# Shaping a minibinder for a winged helix-turn-helix domain

How does a small protein grip a surface where exposed strand edges, oily side chains and charges lie side by side? Backbone groups need hydrogen-bond partners, hydrophobic groups need cover, and charges are costly to take out of water. That is the problem posed by our target, a winged helix-turn-helix domain-containing protein from Enterobacterales. All structures and binding effects here are computed, and none is measured.

Target sequence: MQNDETDMHMDDRIYGFVLDENTLFKIDTRKILFYSEDNFDQSIFFKAISLNETQARLLIYLLTYRHNIVINKNDILKGVWDEFDMSSSNQRLWQTVNILRRKLKSAGLAYDLISNERGHGYSIDGGRIKVLHIY

Starting binder, 79 residues: DDEVPVARIKLKKFEKAKKIIAQFTDDPEEVEIMLRIFLFFYFDGDYEKFKKVNISSSSSSKEIIAELFKELEKILDEQ

This is the structural model for those sequences.
Amino acid sequence: MQNDETDMHMDDRIYGFVLDENTLFKIDTRKILFYSEDNFDQSIFFKAISLNETQARLLIYLLTYRHNIVINKNDILKGVWDEFDMSSSNQRLWQTVNILRRKLKSAGLAYDLISNERGHGYSIDGGRIKVLHIY
Amino acid sequence: DDEVPVARIKLKKFEKAKKIIAQFTDDPEEVEIMLRIFLFFYFDGDYEKFKKVNISSSSSSKEIIAELFKELEKILDEQ
């Protein structure tokens, strides 16, 4: 019997996402890890930006559904807020997306990962995304 | 104010690590990705979990990846 329901849980433990050549999102610590060069002493610094729980859930949700042409805003509100007994609104979604964009830009991400799809939701530029699995 | 330093490595040592990775792949992007992933896990103190991580884009076997990272660890431990 070949039911997709039995295959979902054992092989899909996602540990994190490579966002580009310089940037990694690590789920368990809710950190965006990145590096930059320091020309003063010819060193490379590894740095982290922390996400709070809601910011991390939103980023995970968007990356999980990155292959959708549009990630529907009402589905995002359900998956990130409502299922965790938090009040949700389009304004909270918009604000959280803006915070994520700012943090990704601060980490030096060279492309716009999250795009608005006006009136519908968001889309993800997933062409550079690689998934890190843990067994 | 959001970013926090985690670690630092001299450029000379970083470039040495890149040369070791290049022995396992011709793809410059793959070299950078593998090095970055290893260093993030190493400096975040999460190396034991890293031993169990599969990189979805890699075609290398787990044994080859483990040997690569053993050599990289030697470089990072040099004084």

Each mutant is made from, and compared with, the parent sequence, meaning the best design so far. Mutations are always in the binder.

## The loops and the second helix

What does E32M/F41L/D46P/S56Q do?

Result: The mutant is a poorer predicted binder, with no reliable placement on the target. In the parent, binder Asp46 hydrogen-bonds to target Tyr15 and pairs with target Lys26, neither of which a proline side chain can do. Binder Phe41 also rests on that tyrosine and Ser56 bonds to target Val131, so the blame cannot be assigned.

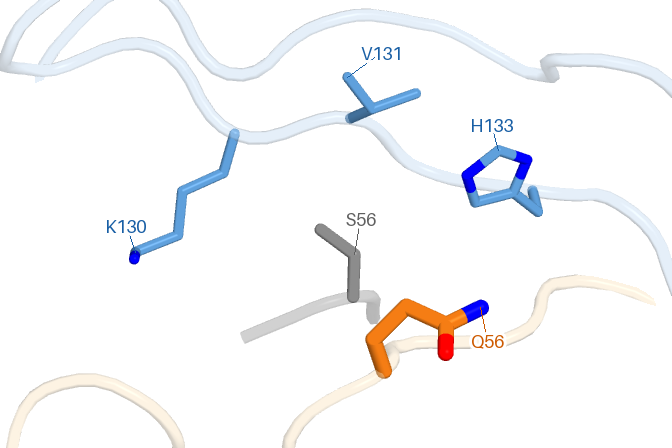
S56Q beside target Lys130, Val131 and His133, with the old side chain gray, the new one orange and target residues blue. Only one of the repeated predictions is pictured each time, with dashes for its possible hydrogen bonds; the text goes by what most predictions agree on, which may be fewer bonds.

How does E3K/V6F/L39A/D44K fare?

Result: The set is predicted to be harmful, and its bound arrangement is uncertain. Binder Glu3 normally forms a salt bridge with target Lys47, and Asp44 with target Lys26 and Lys31. Facing lysines with lysines plausibly causes repulsion, although the other two mutations also alter residues lying against target Phe46.

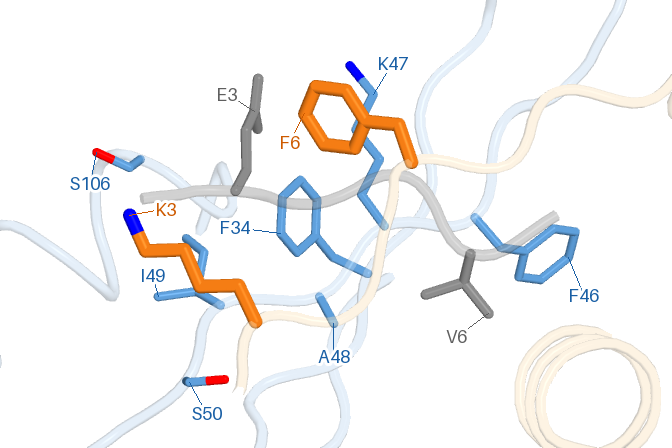
V6F and E3K, overlaid on the parent's pose, near target Phe34, Phe46 and Lys47.

What about F40R alone?

Result: This is a poorer predicted binder that cannot be placed with confidence. Binder Phe40 nestles among target Leu24, Leu33, Phe34, Tyr35 and Phe46. Arginine probably suits that patch badly because nothing there compensates for burying its charge.

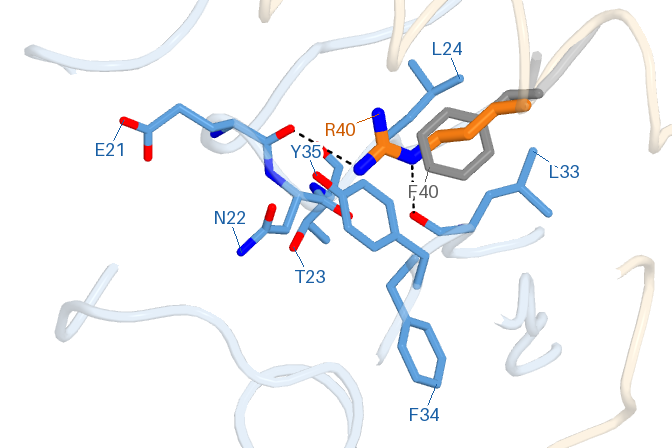
F40R among target Leu24, Leu33, Phe34 and Tyr35.

## The strands and the N-terminal loop

What follows from K10S/N54Y?

Result: The pair is predicted to be harmless but brings no gain, so it is not kept. Binder Tyr54 retains the backbone hydrogen bond to target His133 and adds packing against it, while position 10 only grazes the target either way. Small contacts come and go elsewhere.

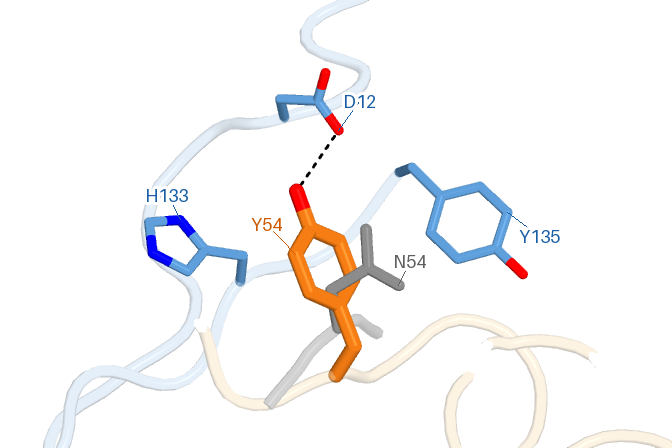
N54Y beside target Asp12, His133 and Tyr135.

Where does D2A/E3L/F41Y/D44L leave us?

Result: With a poorer predicted binder and no dependable model of the complex. The binder gives up three acids that pair with target Arg102, Lys47, Lys26 and Lys31. Lost charge pairing is a likely cause, though the acids need not matter equally.

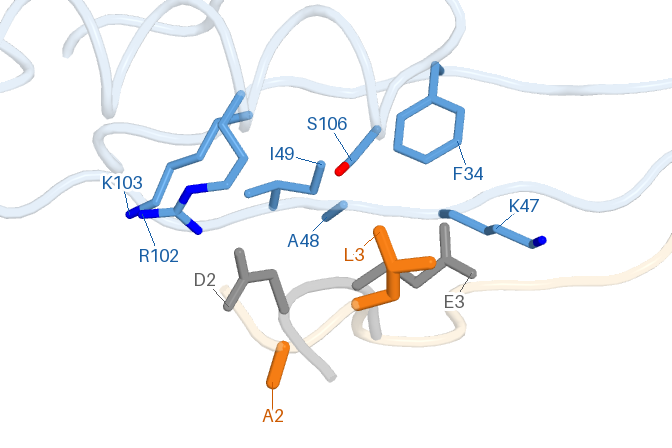
E3L and D2A near target Phe34, Lys47, Ile49 and Arg102.

And E3L by itself?

Result: It is predicted to be harmless, and the parent sequence stays. Leucine loses the salt bridge to target Lys47 but still lies against target Phe34 and Ile49. That bridge seems dispensable, so the previous loss probably involves the other mutations.

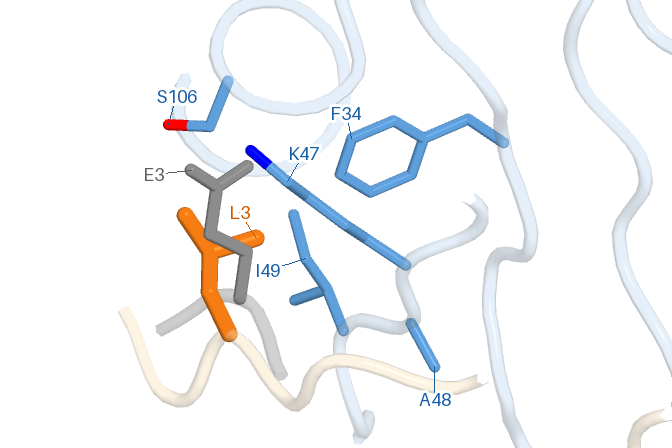
E3L beside target Phe34, Lys47 and Ile49.

What happens with K10N/N54L?

Result: Together they are predicted to be harmful, leaving the binding mode unresolved. Binder Asn54 bonds to target His133 through its backbone, as leucine also could, and Lys10 hardly reaches the target. These contacts offer no clear explanation.

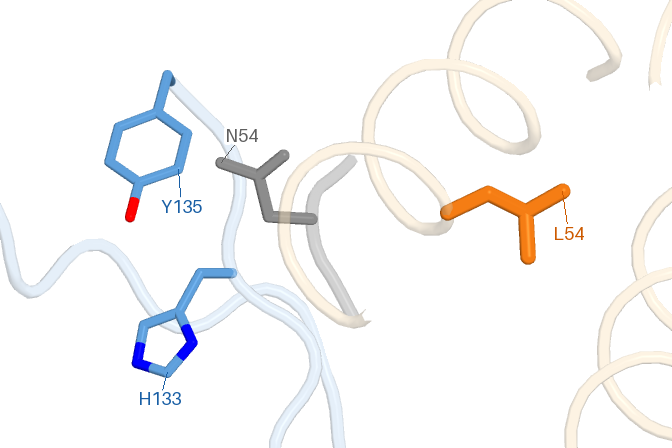
N54L, overlaid on the parent's pose, beside target His133 and Tyr135.

## The second helix and its flanks

How does R36V/D44N compare?

Result: It is a poorer predicted binder, with an uncertain pose. Binder Arg36 hydrogen-bonds to target Tyr35 and the backbone of target Glu21, which a valine side chain cannot do. Asparagine at 44 lacks the charge for two salt bridges, and either loss could matter.

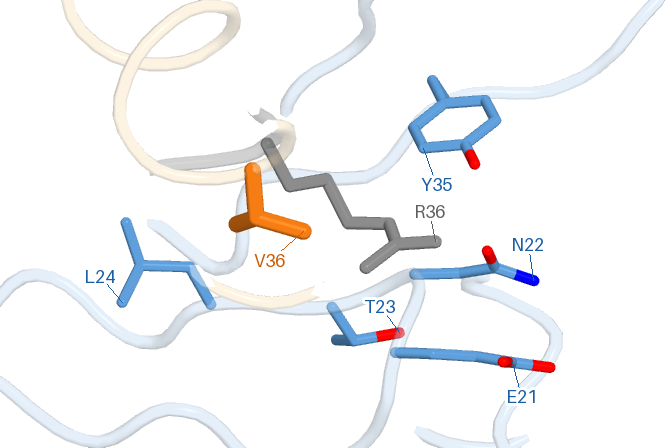
R36V, overlaid on the parent's pose, near target Glu21, Asn22 and Tyr35.

What would you expect of E3R/F14L/L39F/K52R?

Result: The combination is predicted to be harmful, and no trustworthy pose emerges. Binder Arg3 would bring positive charge toward target Lys47. The mutations at 14 and 39 resize side chains covering target Tyr35, Ile44 and Phe46, so charge and shape are both suspects.

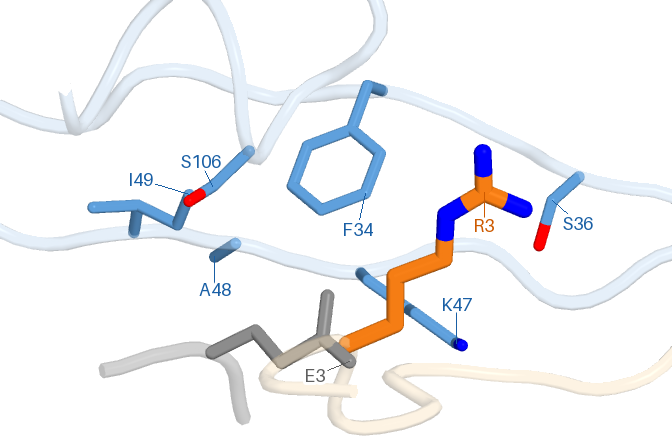
E3R, overlaid on the parent's pose, near target Phe34, Lys47 and Ile49.

What about I9L/K52I?

Result: This pair is predicted to be harmless, with some doubt because its placement is unreliable, and it is not adopted. In the parent, both positions make backbone hydrogen bonds, to target Ile44 and Tyr135 respectively. Such bonds may survive a side-chain swap, and leucine keeps position 9 hydrophobic.

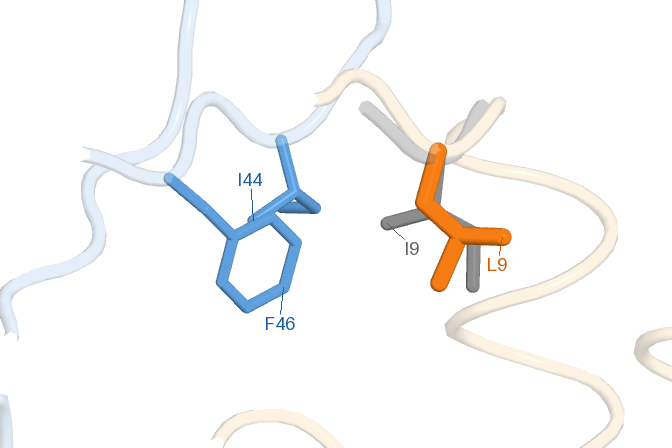
I9L beside target Ile44 and Phe46.

What does K10N do alone?

Result: It gives a poorer predicted binder without a well-defined pose, and so could account for the K10N/N54L outcome. Binder Lys10 merely brushes target Asp41, Gln42 and Ser43, and serine is tolerated in K10S/N54Y. The contacts leave this unexplained.

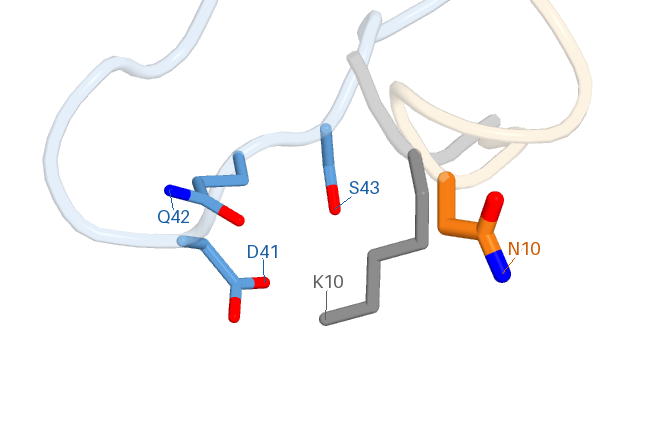
K10N near target Asp41, Gln42 and Ser43.

How does the binder take D46W?

Result: The mutation is predicted to be harmful, and the complex becomes uncertain. Binder Asp46 sits near the like charge of target Asp28, but it also engages target Tyr15 and Lys26. Losing those partners, or adding bulk, apparently outweighs any relief from repulsion.

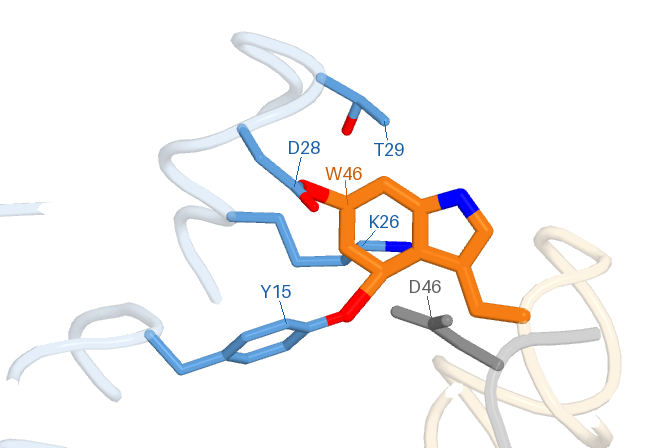
D46W among target Tyr15, Lys26, Asp28 and Thr29.

## Along the target's strand edges

What is the effect of S56E?

Result: It is predicted to be helpful, and the mutant becomes the parent sequence. Binder Glu56 keeps a hydrogen bond to the backbone of target Val131, although the bond between the two backbones disappears. Attraction to nearby target Lys130 might contribute, but no such salt bridge is modelled.

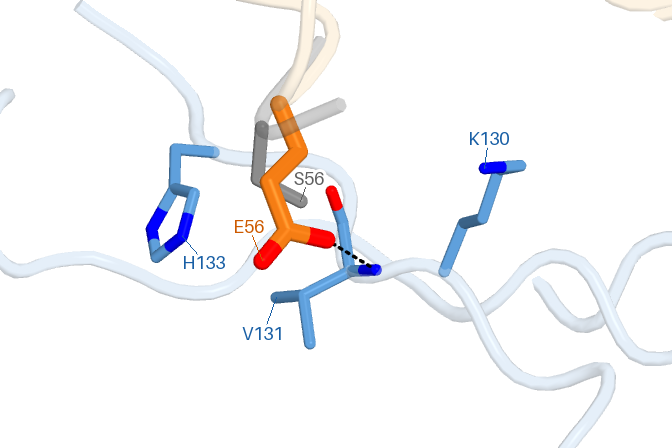
S56E beside target Lys130, Val131 and His133.

From this parent, how does V6A/F40Y/E56W/K62R fare?

Result: It is a far poorer predicted binder, with no convincing placement. It trims binder Val6 beside target Phe46, adds a hydroxyl to the ring in the hydrophobic patch, and discards the new glutamate. Binder Lys62, which leans on target Tyr135, changes too, so no single cause is isolated.

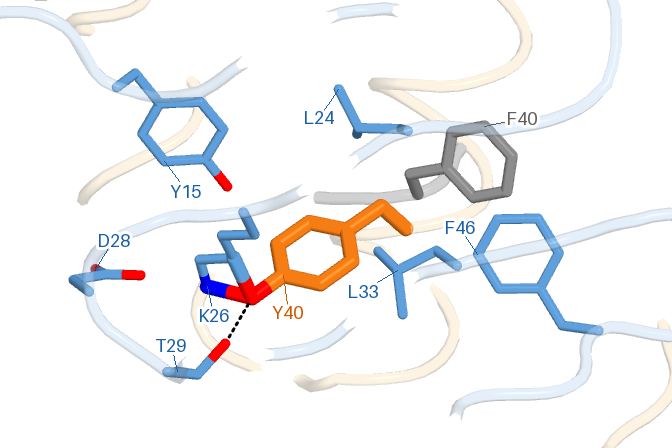
F40Y with target Leu24, Lys26, Leu33 and Phe46.

What happens when A7G removes a methyl group?

Result: We get a better predicted binder, and Gly7 is carried forward. The backbone hydrogen bond to target Phe46 persists, while binder Val6 loses contact with target Ala48. Glycine may let the strand settle more comfortably, but the contacts show no clear reason.

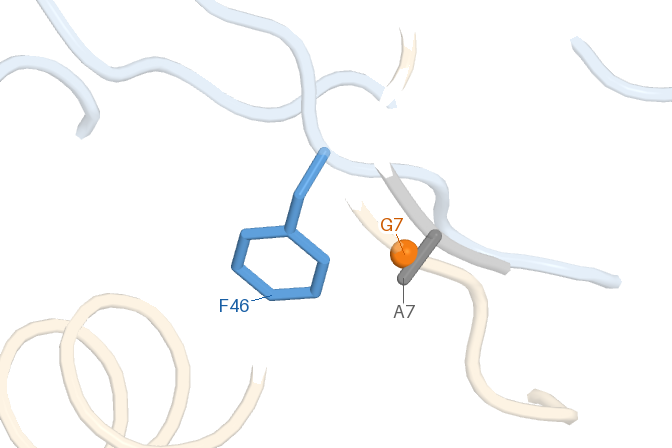
A7G beside target Phe46.

## The faces of the first two helices

What comes of K10L/L11W/L35Y/D44E?

Result: The set is predicted to be helpful, and all four mutations join the parent sequence. Binder Trp11 keeps leucine's contacts with target Gln42 and Ile44 and also reaches target Glu37. Binder Glu44 preserves both salt bridges, and its longer chain packs against target Lys26 and Leu33. Binder Leu10 and Tyr35 only skim the surface.

Elsewhere, binder Asp2 and Lys18 gain salt bridges to target Lys103 and Glu37 respectively, while binder Glu3 loses its bridge and Val6 its backbone bond. Broader coverage may explain the gain, but no one mutation can claim it.

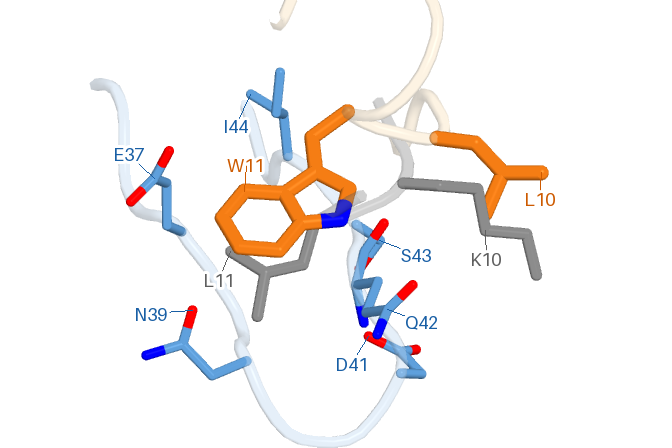
L11W and K10L near target Glu37, Gln42 and Ile44.

How about R36M/S61T?

Result: This mutant is a better predicted binder, and both mutations are kept. Binder Met36 gives up arginine's hydrogen bonds and packs more widely, against target Val18, Glu21, Asn22, Thr23 and Tyr35. The binder's own Tyr35 gains a hydrogen bond to target Glu37. Position 61 makes no lasting contact, so methionine is the likelier contributor, though it is not tested alone. Its flexible chain may fill space that the earlier valine could not reach.

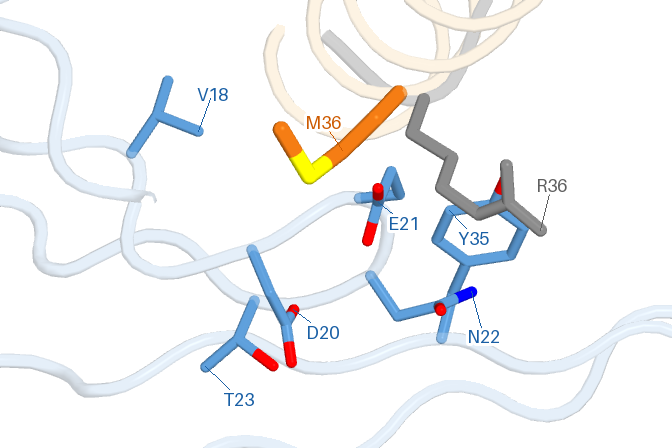
R36M among target Val18, Glu21, Asn22, Thr23 and Tyr35.

What does I9R/L39Q do?

Result: The pair is predicted to be very harmful and is dropped. Binder Arg9 loses both the packing and the backbone bond to target Ile44. Along the same strand, Gly7 loses its bond to target Phe46 and Arg8 its bridge to target Asp41. Binder Gln39 still touches the target, but puts a polar amide against aromatic rings. Disrupted strand pairing is a plausible cause, and either mutation may contribute.

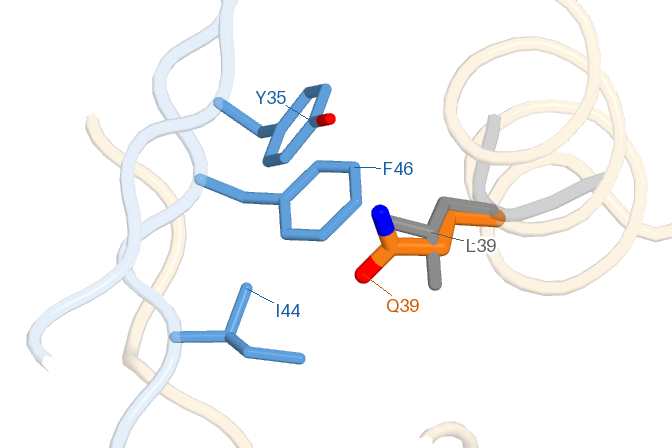
L39Q beside target Tyr35, Ile44 and Phe46.

## The whole interface

The best design carries A7G/K10L/L11W/L35Y/R36M/D44E/S56E/S61T. It is a far better predicted binder than the start, and its interface is modelled with confidence.

Final sequence: DDEVPVGRILWKKFEKAKKIIAQFTDDPEEVEIMYMIFLFFYFEGDYEKFKKVNIESSSSTKEIIAELFKELEKILDEQ

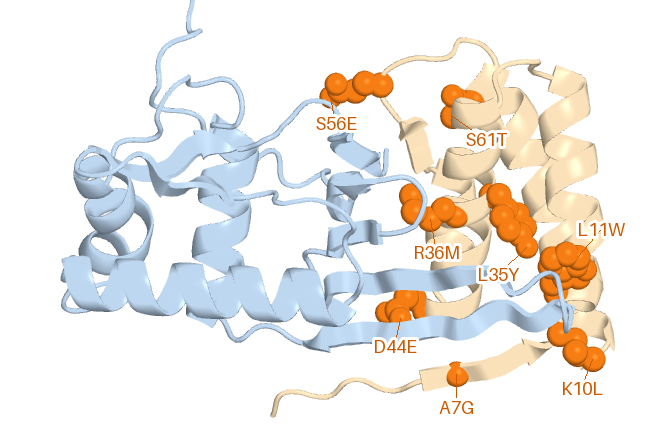
The final complex, with the target pale blue, the binder pale orange and side chains that differ from the start as orange spheres.

So what does this target want? The predictions favor backbone pairing along two strand edges. Binder Gly7, Ile9 and Trp11 bond to target Phe46, Ile44 and Gln42, while binder Lys52 and Asn54 bond to target Tyr135 and His133. Between these edges, they favor hydrophobic cover centered on binder Phe40, supported by Met36, Leu39, Phe41 and Phe43.

Around that core, the favored binder has acids at 44 and 46 facing target Lys26, with 44 also reaching target Lys31. It has glutamate at 56, and its Trp11, Lys18 and Tyr35 surround target Glu37.

The predictions argue against arginine at binder position 40, tryptophan at 46 and asparagine at 10. On the weaker evidence of combined mutations, they also discourage removing the negative charge at 44 or making positions 9 and 39 polar.